A proline in a loop near the target's C terminus marks this binding site, its rigid ring offering a small nonpolar surface. The target is a polymorphic toxin type 30 domain-containing protein from Streptomyces, and the binder is a nanobody. All structures and binding outcomes here are computed, and none is measured in an experiment.

Target sequence: MTNPHAWADPLGLAPCPSRVEGGGWDVRGRNPLDIVPGDAEMRTLKPDPNGGAQKGVEYKWQDSETGNTVRLRVHDKDGTAPPGSNAANGGIYRLSIGGRYQDEAGNLYHRQVHNPNSPNYNDNAAHATHIPWPTQFPLPY

Starting nanobody: QVQLVETGGGLVQPGGSLRLSCTASGFRIRHYPLTWYRQAPGKQRELVAVIELPGSSTNYTDSVRGRFTISRDNTKNMVYLQMNSLKPEDTAVYYCNVEAAESWGQGTQVTVSS

A model of the two together, with the target as the first chain:
């Protein structure tokens, strides 16, 4: 079947997000939970006693293409986050592959982009890797 | 468009059974906790049953424990409520939702009357 108008999608479910060159996922406009396999390990995040995030979940699995550990961490507003950051303004998620975080388009960044003492420090990348939860989808927590 | 649609309600005599269905559109339910609620005339909406993740842990309000069973089919993107040994006090509109959802469907009416 090559005619897309003959395709029925009664539940309105998009195909799963695609991998991009470099190994990340392009999740722009997508529910990031769609990349999580059904057998991923899941845990509930504990409330931060210092006023940070109070609700959240983390999914963990092994990347079948690279063998790296993948983590998708979703949490509510972090009251301890720097003013103006995405985490200070609302719920966010972070997606890491082998300890490297990606932005929404699937670009992977150096592990030290958030560290001001590192030559790899990049505050634009640190900002881009704390991705606002897409409001069109329900929160998983 | 995220939507949850409830079906399967009806009129049944006391002691009877019904199976409610909830079809989700616009998102995959695979990684979401899902809940059935009900609202009787003149009463507040109350939680009936919840199915959690992972491992499909379930919990029920006391008045339905042992009579109702919540289940899910992630492949069909559906949630179910099997209601057995129905009583007149189970009469209500039943709703399916994810906990964080901001809107409700129309629900499905269950009426238990002799």

Numbering runs sequentially along each chain, without an antibody scheme. The proline is target P138, and binder V2, F27, Y32 and V98 start out gathered around it. Each step edits the running best, initially the starting nanobody.

Binder Y32 in CDR1 lies against target L33, P138, L139 and P140, and hydrogen-bonds to target N31 and the P138 backbone. P54 in CDR2 rests on target M42. Is Y32F with P54M any cause for concern?

Yes, predicted binding worsens greatly, and no reliable complex emerges. Phenylalanine lacks tyrosine's hydroxyl, so lost hydrogen bonds are a plausible cause, though P54M may contribute.

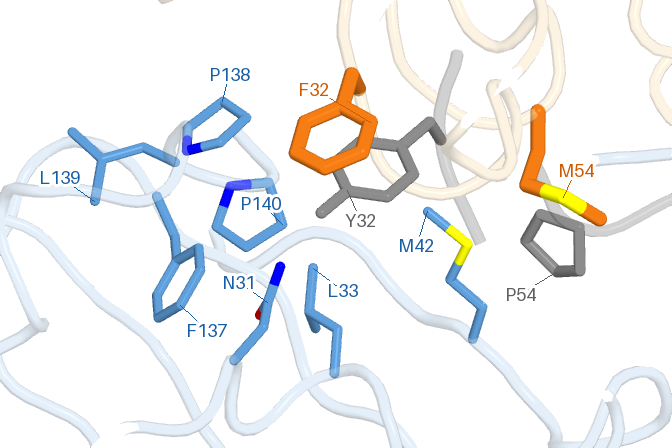
Y32F and P54M, with old side chains gray, new ones orange, and target residues including N31, M42 and P138 blue. In every panel, a dashed line is a polar contact in that particular model; only those that persist from model to model count as bonds in the text.

Binder Y32 shares target P138 with V98 in CDR3. With Y32W and V98I, would the binder hold on more firmly?

No, it is predicted to hold far less firmly, and its placement is uncertain. Both side chains grow, which may overcrowd the space around the proline.

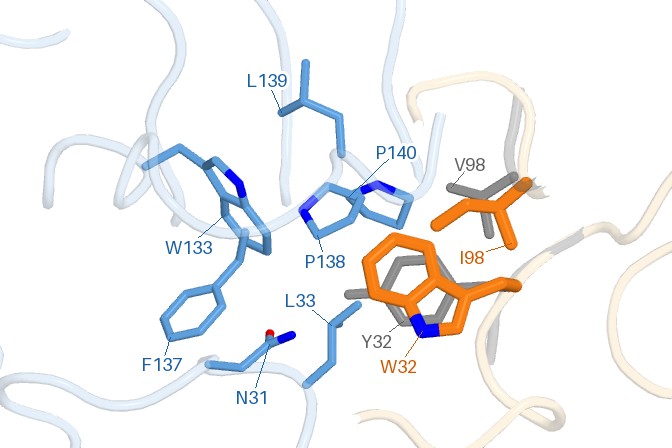
Y32W and V98I beside target N31, L33, W133 and P138.

Binder H31 in CDR1 touches target V36, G38 and Y59. It hydrogen-bonds to the backbone of target V36 and P37 and, through its own backbone, to Y59. S56 in CDR2 has no lasting contact. If we make H31L and S56D, do we lose affinity?

No, predicted affinity rises, and both edits carry forward. Binder L31 settles against target L33, V36 and Y59, while D56 finds no partner. Binder R28 is no longer near the like charge of target R30, and binder R30 loses its bond to the target D34 backbone. Leucine plausibly suits this nonpolar patch, but the two edits' effects cannot be separated.

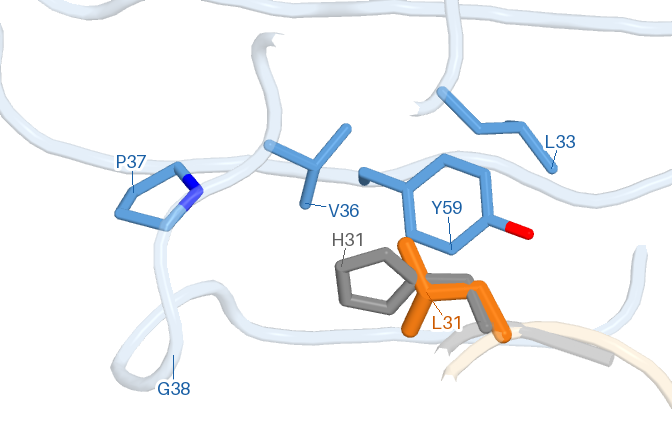
H31L among target L33, V36, P37, G38 and Y59.

A101 in CDR3 makes no regular contact with the target. Which binds more tightly, the A101Y variant or the running best?

The running best, by a wide predicted margin. The tyrosine reaches target P138, but that added contact does not explain the loss. Its bulk may disturb the binder residues already there.

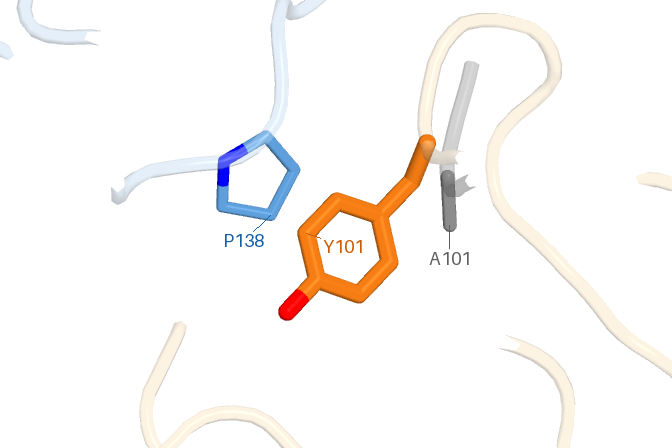
A101Y next to target P138.

Like A101, binder E52 in CDR2 has no steady partner. Should pairing E52N with A101Y worry us?

Yes, binding is predicted to worsen. N52 stays unengaged, and Y101 meets target F137 and P138. Binder R28 stops lying against target D34 and trades its backbone partner A14 for target L33 and V36. Binder S25 leaves target L11, and binder R30 gains target G38. These shifts suggest that accommodating the tyrosine displaces CDR1.

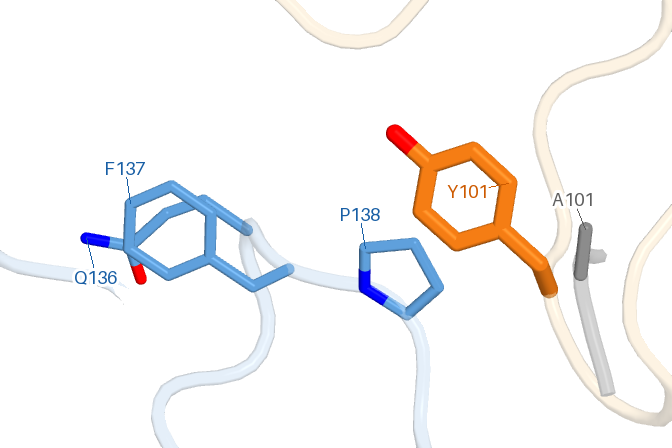
A101Y with target Q136, F137 and P138.

Binder P54 touches target M42, while A100 in CDR3 has no consistent contact in the running best. Would P54L and A100G give a firmer hold?

No, the modelled hold is weaker. L54 still meets target M42 and G100 gains nothing, so the contacts offer no explanation. Removing a proline and adding a glycine could each make a loop floppier.

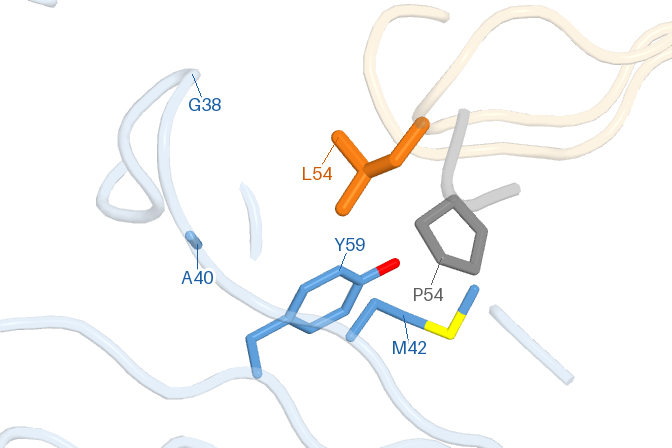
P54L near target G38, A40, M42 and Y59, with the old binder laid onto the new pose.

In CDR1, G26 forms a backbone-to-backbone hydrogen bond with target L11, and F27 leans on target P138. Do G26S and F27W cost affinity?

Yes, predicted affinity falls sharply, leaving no trustworthy binding geometry. Tryptophan may be too large beside the proline, or serine may restrict a backbone shape that glycine allows.

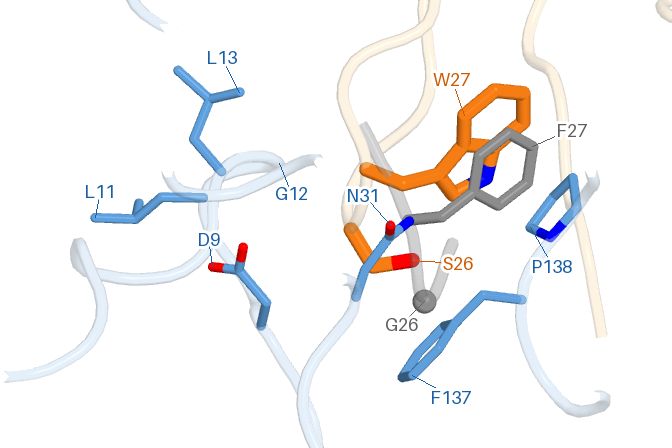
G26S and F27W beside target L11, G12, F137 and P138.

L53 in CDR2 lies against target M42, and binder A100 remains unengaged. Compare a variant carrying L53P and A100G with the running best: which binds more tightly?

The variant is predicted to, and it becomes the running best. P53 keeps the M42 contact, and G100 just grazes target L139. Binder P33 now meets target P140, while binder E99 rests on target L139 and bonds with it backbone to backbone. Proline may stiffen CDR2 while glycine lets CDR3 approach, though neither edit is tested alone.

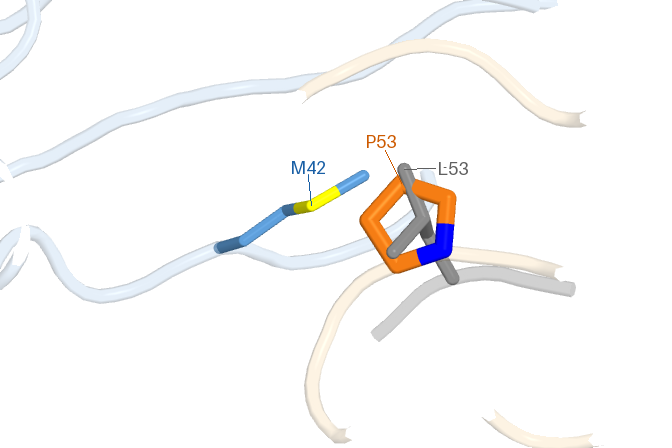
L53P beside target M42.

E99 in CDR3 now has both that packing contact and that backbone bond with target L139. Is E99R a reason to worry about binding?

No, it should enhance binding, according to the prediction, and the edit is kept. R99 holds no steady target contact, although binder V2 gains one with target F137. The contacts do little to explain the gain. Swapping a negative charge for a positive one might help at longer range.

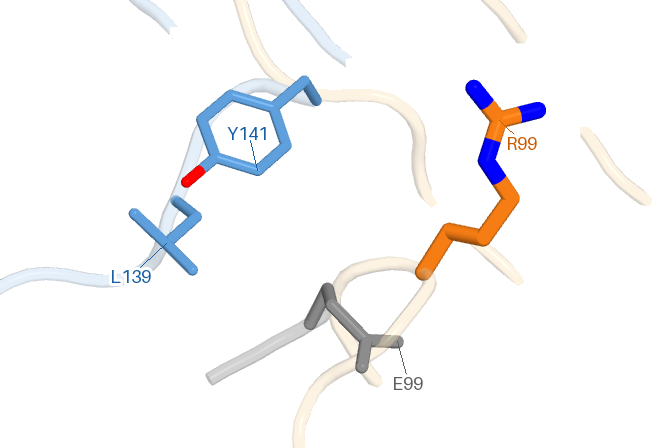
E99R with target L139 and Y141.

Binder Y32 still bridges target N31 and L33 to the P138 loop, and binder P54 still touches target M42. Would Y32L and P54L make the binder hold more firmly?

No, the predicted grip is much weaker. L32 touches only target P138 and P140, with no hydrogen bonds, while L54 stays on M42. Binder L31 gains a backbone bond to target Y59, but binder R28 loses target A14 and D34, salt bridge included. The tyrosine may therefore help position the rest of CDR1.

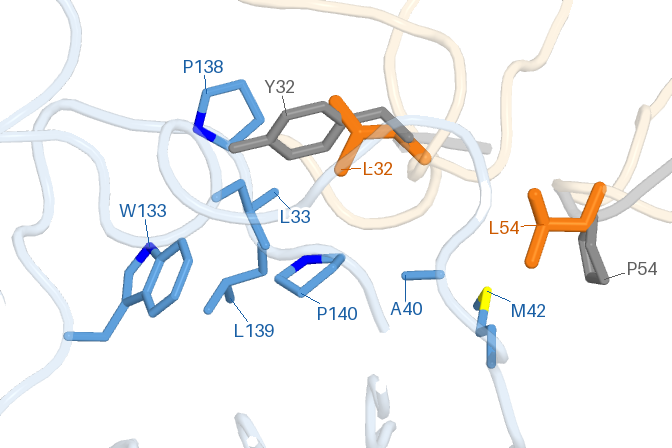
Y32L and P54L among target L33, M42, P138 and P140.

R28 in CDR1 lies along target L13 and D34, bonds to the target A14 backbone and forms a salt bridge with D34. Binder Y32 spans target N31 and the P138 loop. If we make R28Q and Y32D, do we lose affinity?

Yes, computed affinity drops steeply, and the binder cannot be placed with confidence. Glutamine cannot form the salt bridge, and aspartate brings a charge to a largely nonpolar surface. Either could be responsible.

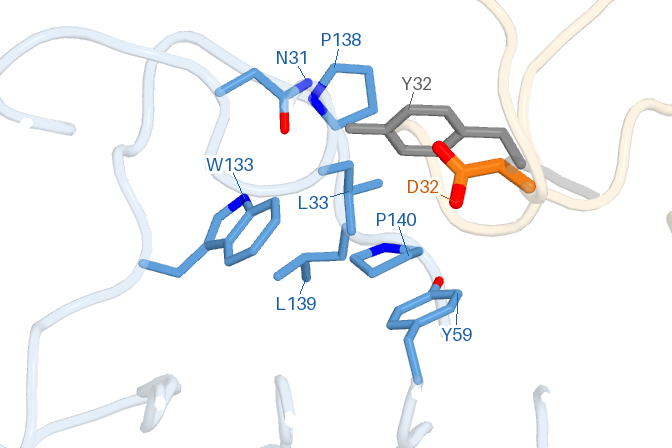
Y32D laid onto the earlier design's pose, near target N31, L33, Y59 and P138.

Y32R alone replaces the ring that lies between target L33 and the P138 loop. Which binds more tightly, this variant or the running best?

The running best is predicted to bind far more tightly, and the variant finds no dependable pose. This step isolates position 32. Arginine can donate hydrogen bonds, but a flexible, charged chain apparently cannot stand in for a flat ring tipped with a hydroxyl.

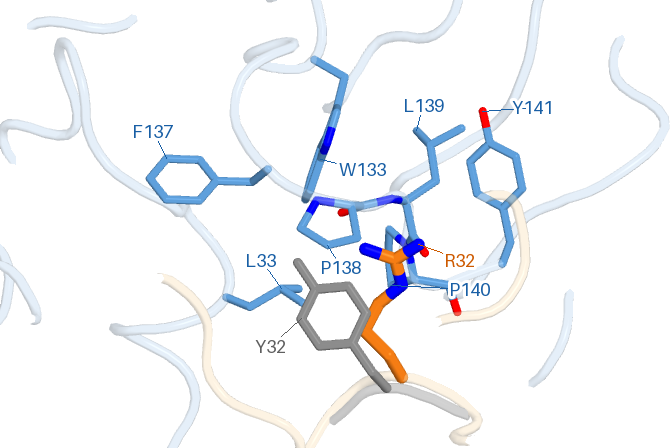
Y32R laid onto the earlier design's pose, near target L33, W133, P138 and P140.

In CDR1, F27 touches target P138, and L31 touches target L33, V36 and Y59. Should we be concerned about F27L with L31V?

Yes, binding is expected to be much worse. Both smaller residues keep those partners, and the V31 backbone bonds to target Y59. Binder R30 regains its bond to the target D34 backbone, while binder V2 loses target F137. Such modest changes hardly explain the drop, but smaller side chains may fit less snugly.

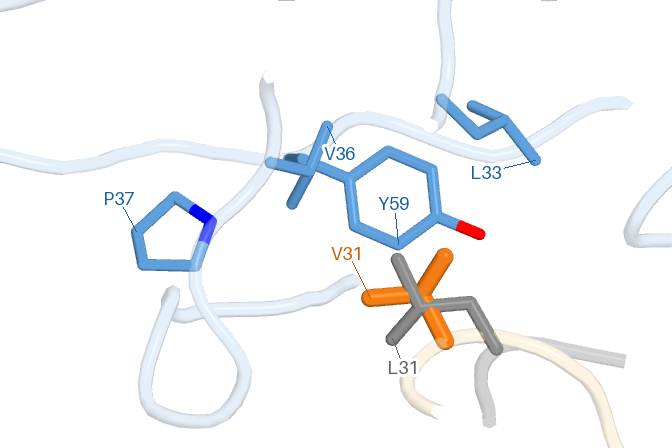
L31V beside target L33, V36, P37 and Y59.

Binder L31 sits on that same nonpolar patch, and binder P53 on target M42. Would restoring the starting residues with L31H and P53L tighten the hold?

No, the predicted hold loosens. H31 recovers its original contacts, hydrogen bonds included, but gives up target L33. L53 still meets M42. Because binder D56 and G100 remain, this suggests that at least one of L31 and P53 helps in its own right, and that extra hydrogen bonds need not mean a better fit.

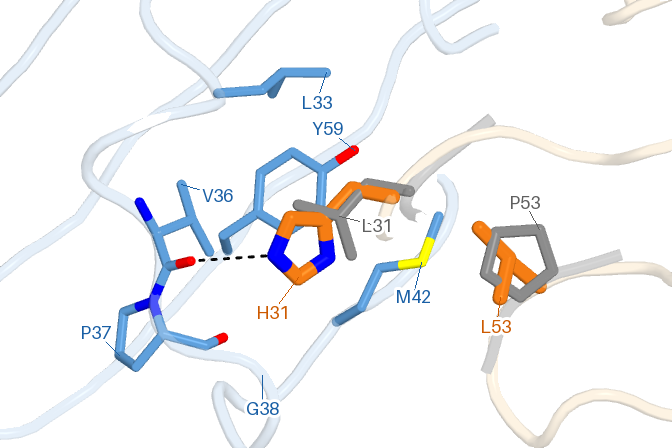
L31H and P53L with target L33, V36, M42 and Y59.

Binder G26 now only brushes target L11, G12, L13 and F137, while binder F27 rests on target P138. If we make G26L and F27I, does affinity fall?

Yes, it is predicted to fall. L26 bonds backbone to backbone with target L11 and touches G12, and I27 meets target F137 and P138. However, binder V2 leaves F137, and binder R28 no longer lies against target D34. The new contacts may come at the expense of more useful ones.

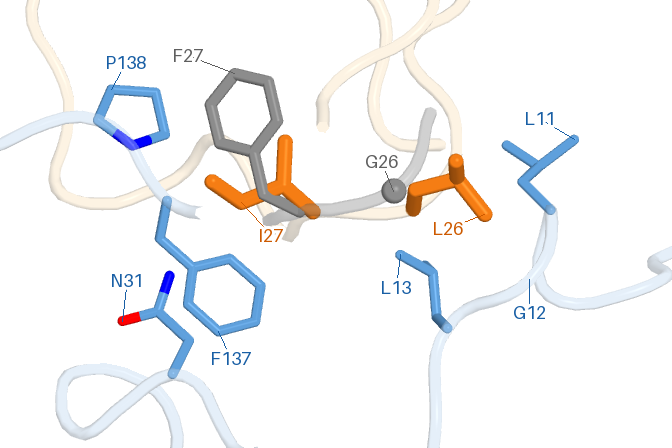
G26L and F27I near target L11, G12, F137 and P138.

The best design overall carries H31L, L53P, S56D, E99R and A100G. It is predicted to bind far better than the start, with a confidently modelled interface.

Final nanobody: QVQLVETGGGLVQPGGSLRLSCTASGFRIRLYPLTWYRQAPGKQRELVAVIEPPGDSTNYTDSVRGRFTISRDNTKNMVYLQMNSLKPEDTAVYYCNVRGAESWGQGTQVTVSS

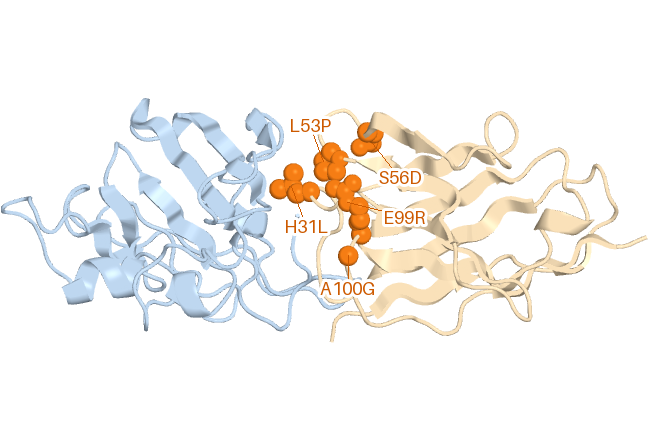
The whole final complex, with the target pale blue, the binder pale orange and side chains that differ from the start as orange spheres.

The predictions favor an interface carried mainly by CDR1. Tyrosine at binder position 32 is the clearest preference, since every variant replacing it fares far worse, although only Y32R changes it alone. With binder V2, F27 and V98, it surrounds target P138. The favored design also has a small G26, a positive R28 for target D34, and a nonpolar L31 for target L33, V36 and Y59. In CDR2, rigid prolines at 53 and 54 meet target M42. Most of these preferences rest on paired edits, whereas arginine beats glutamate at binder position 99 on its own, despite making no steady contact.

The predictions argue against tyrosine at binder position 101, against resizing the side chains around target P138, and against adding contacts that loosen binder R28 from its partners.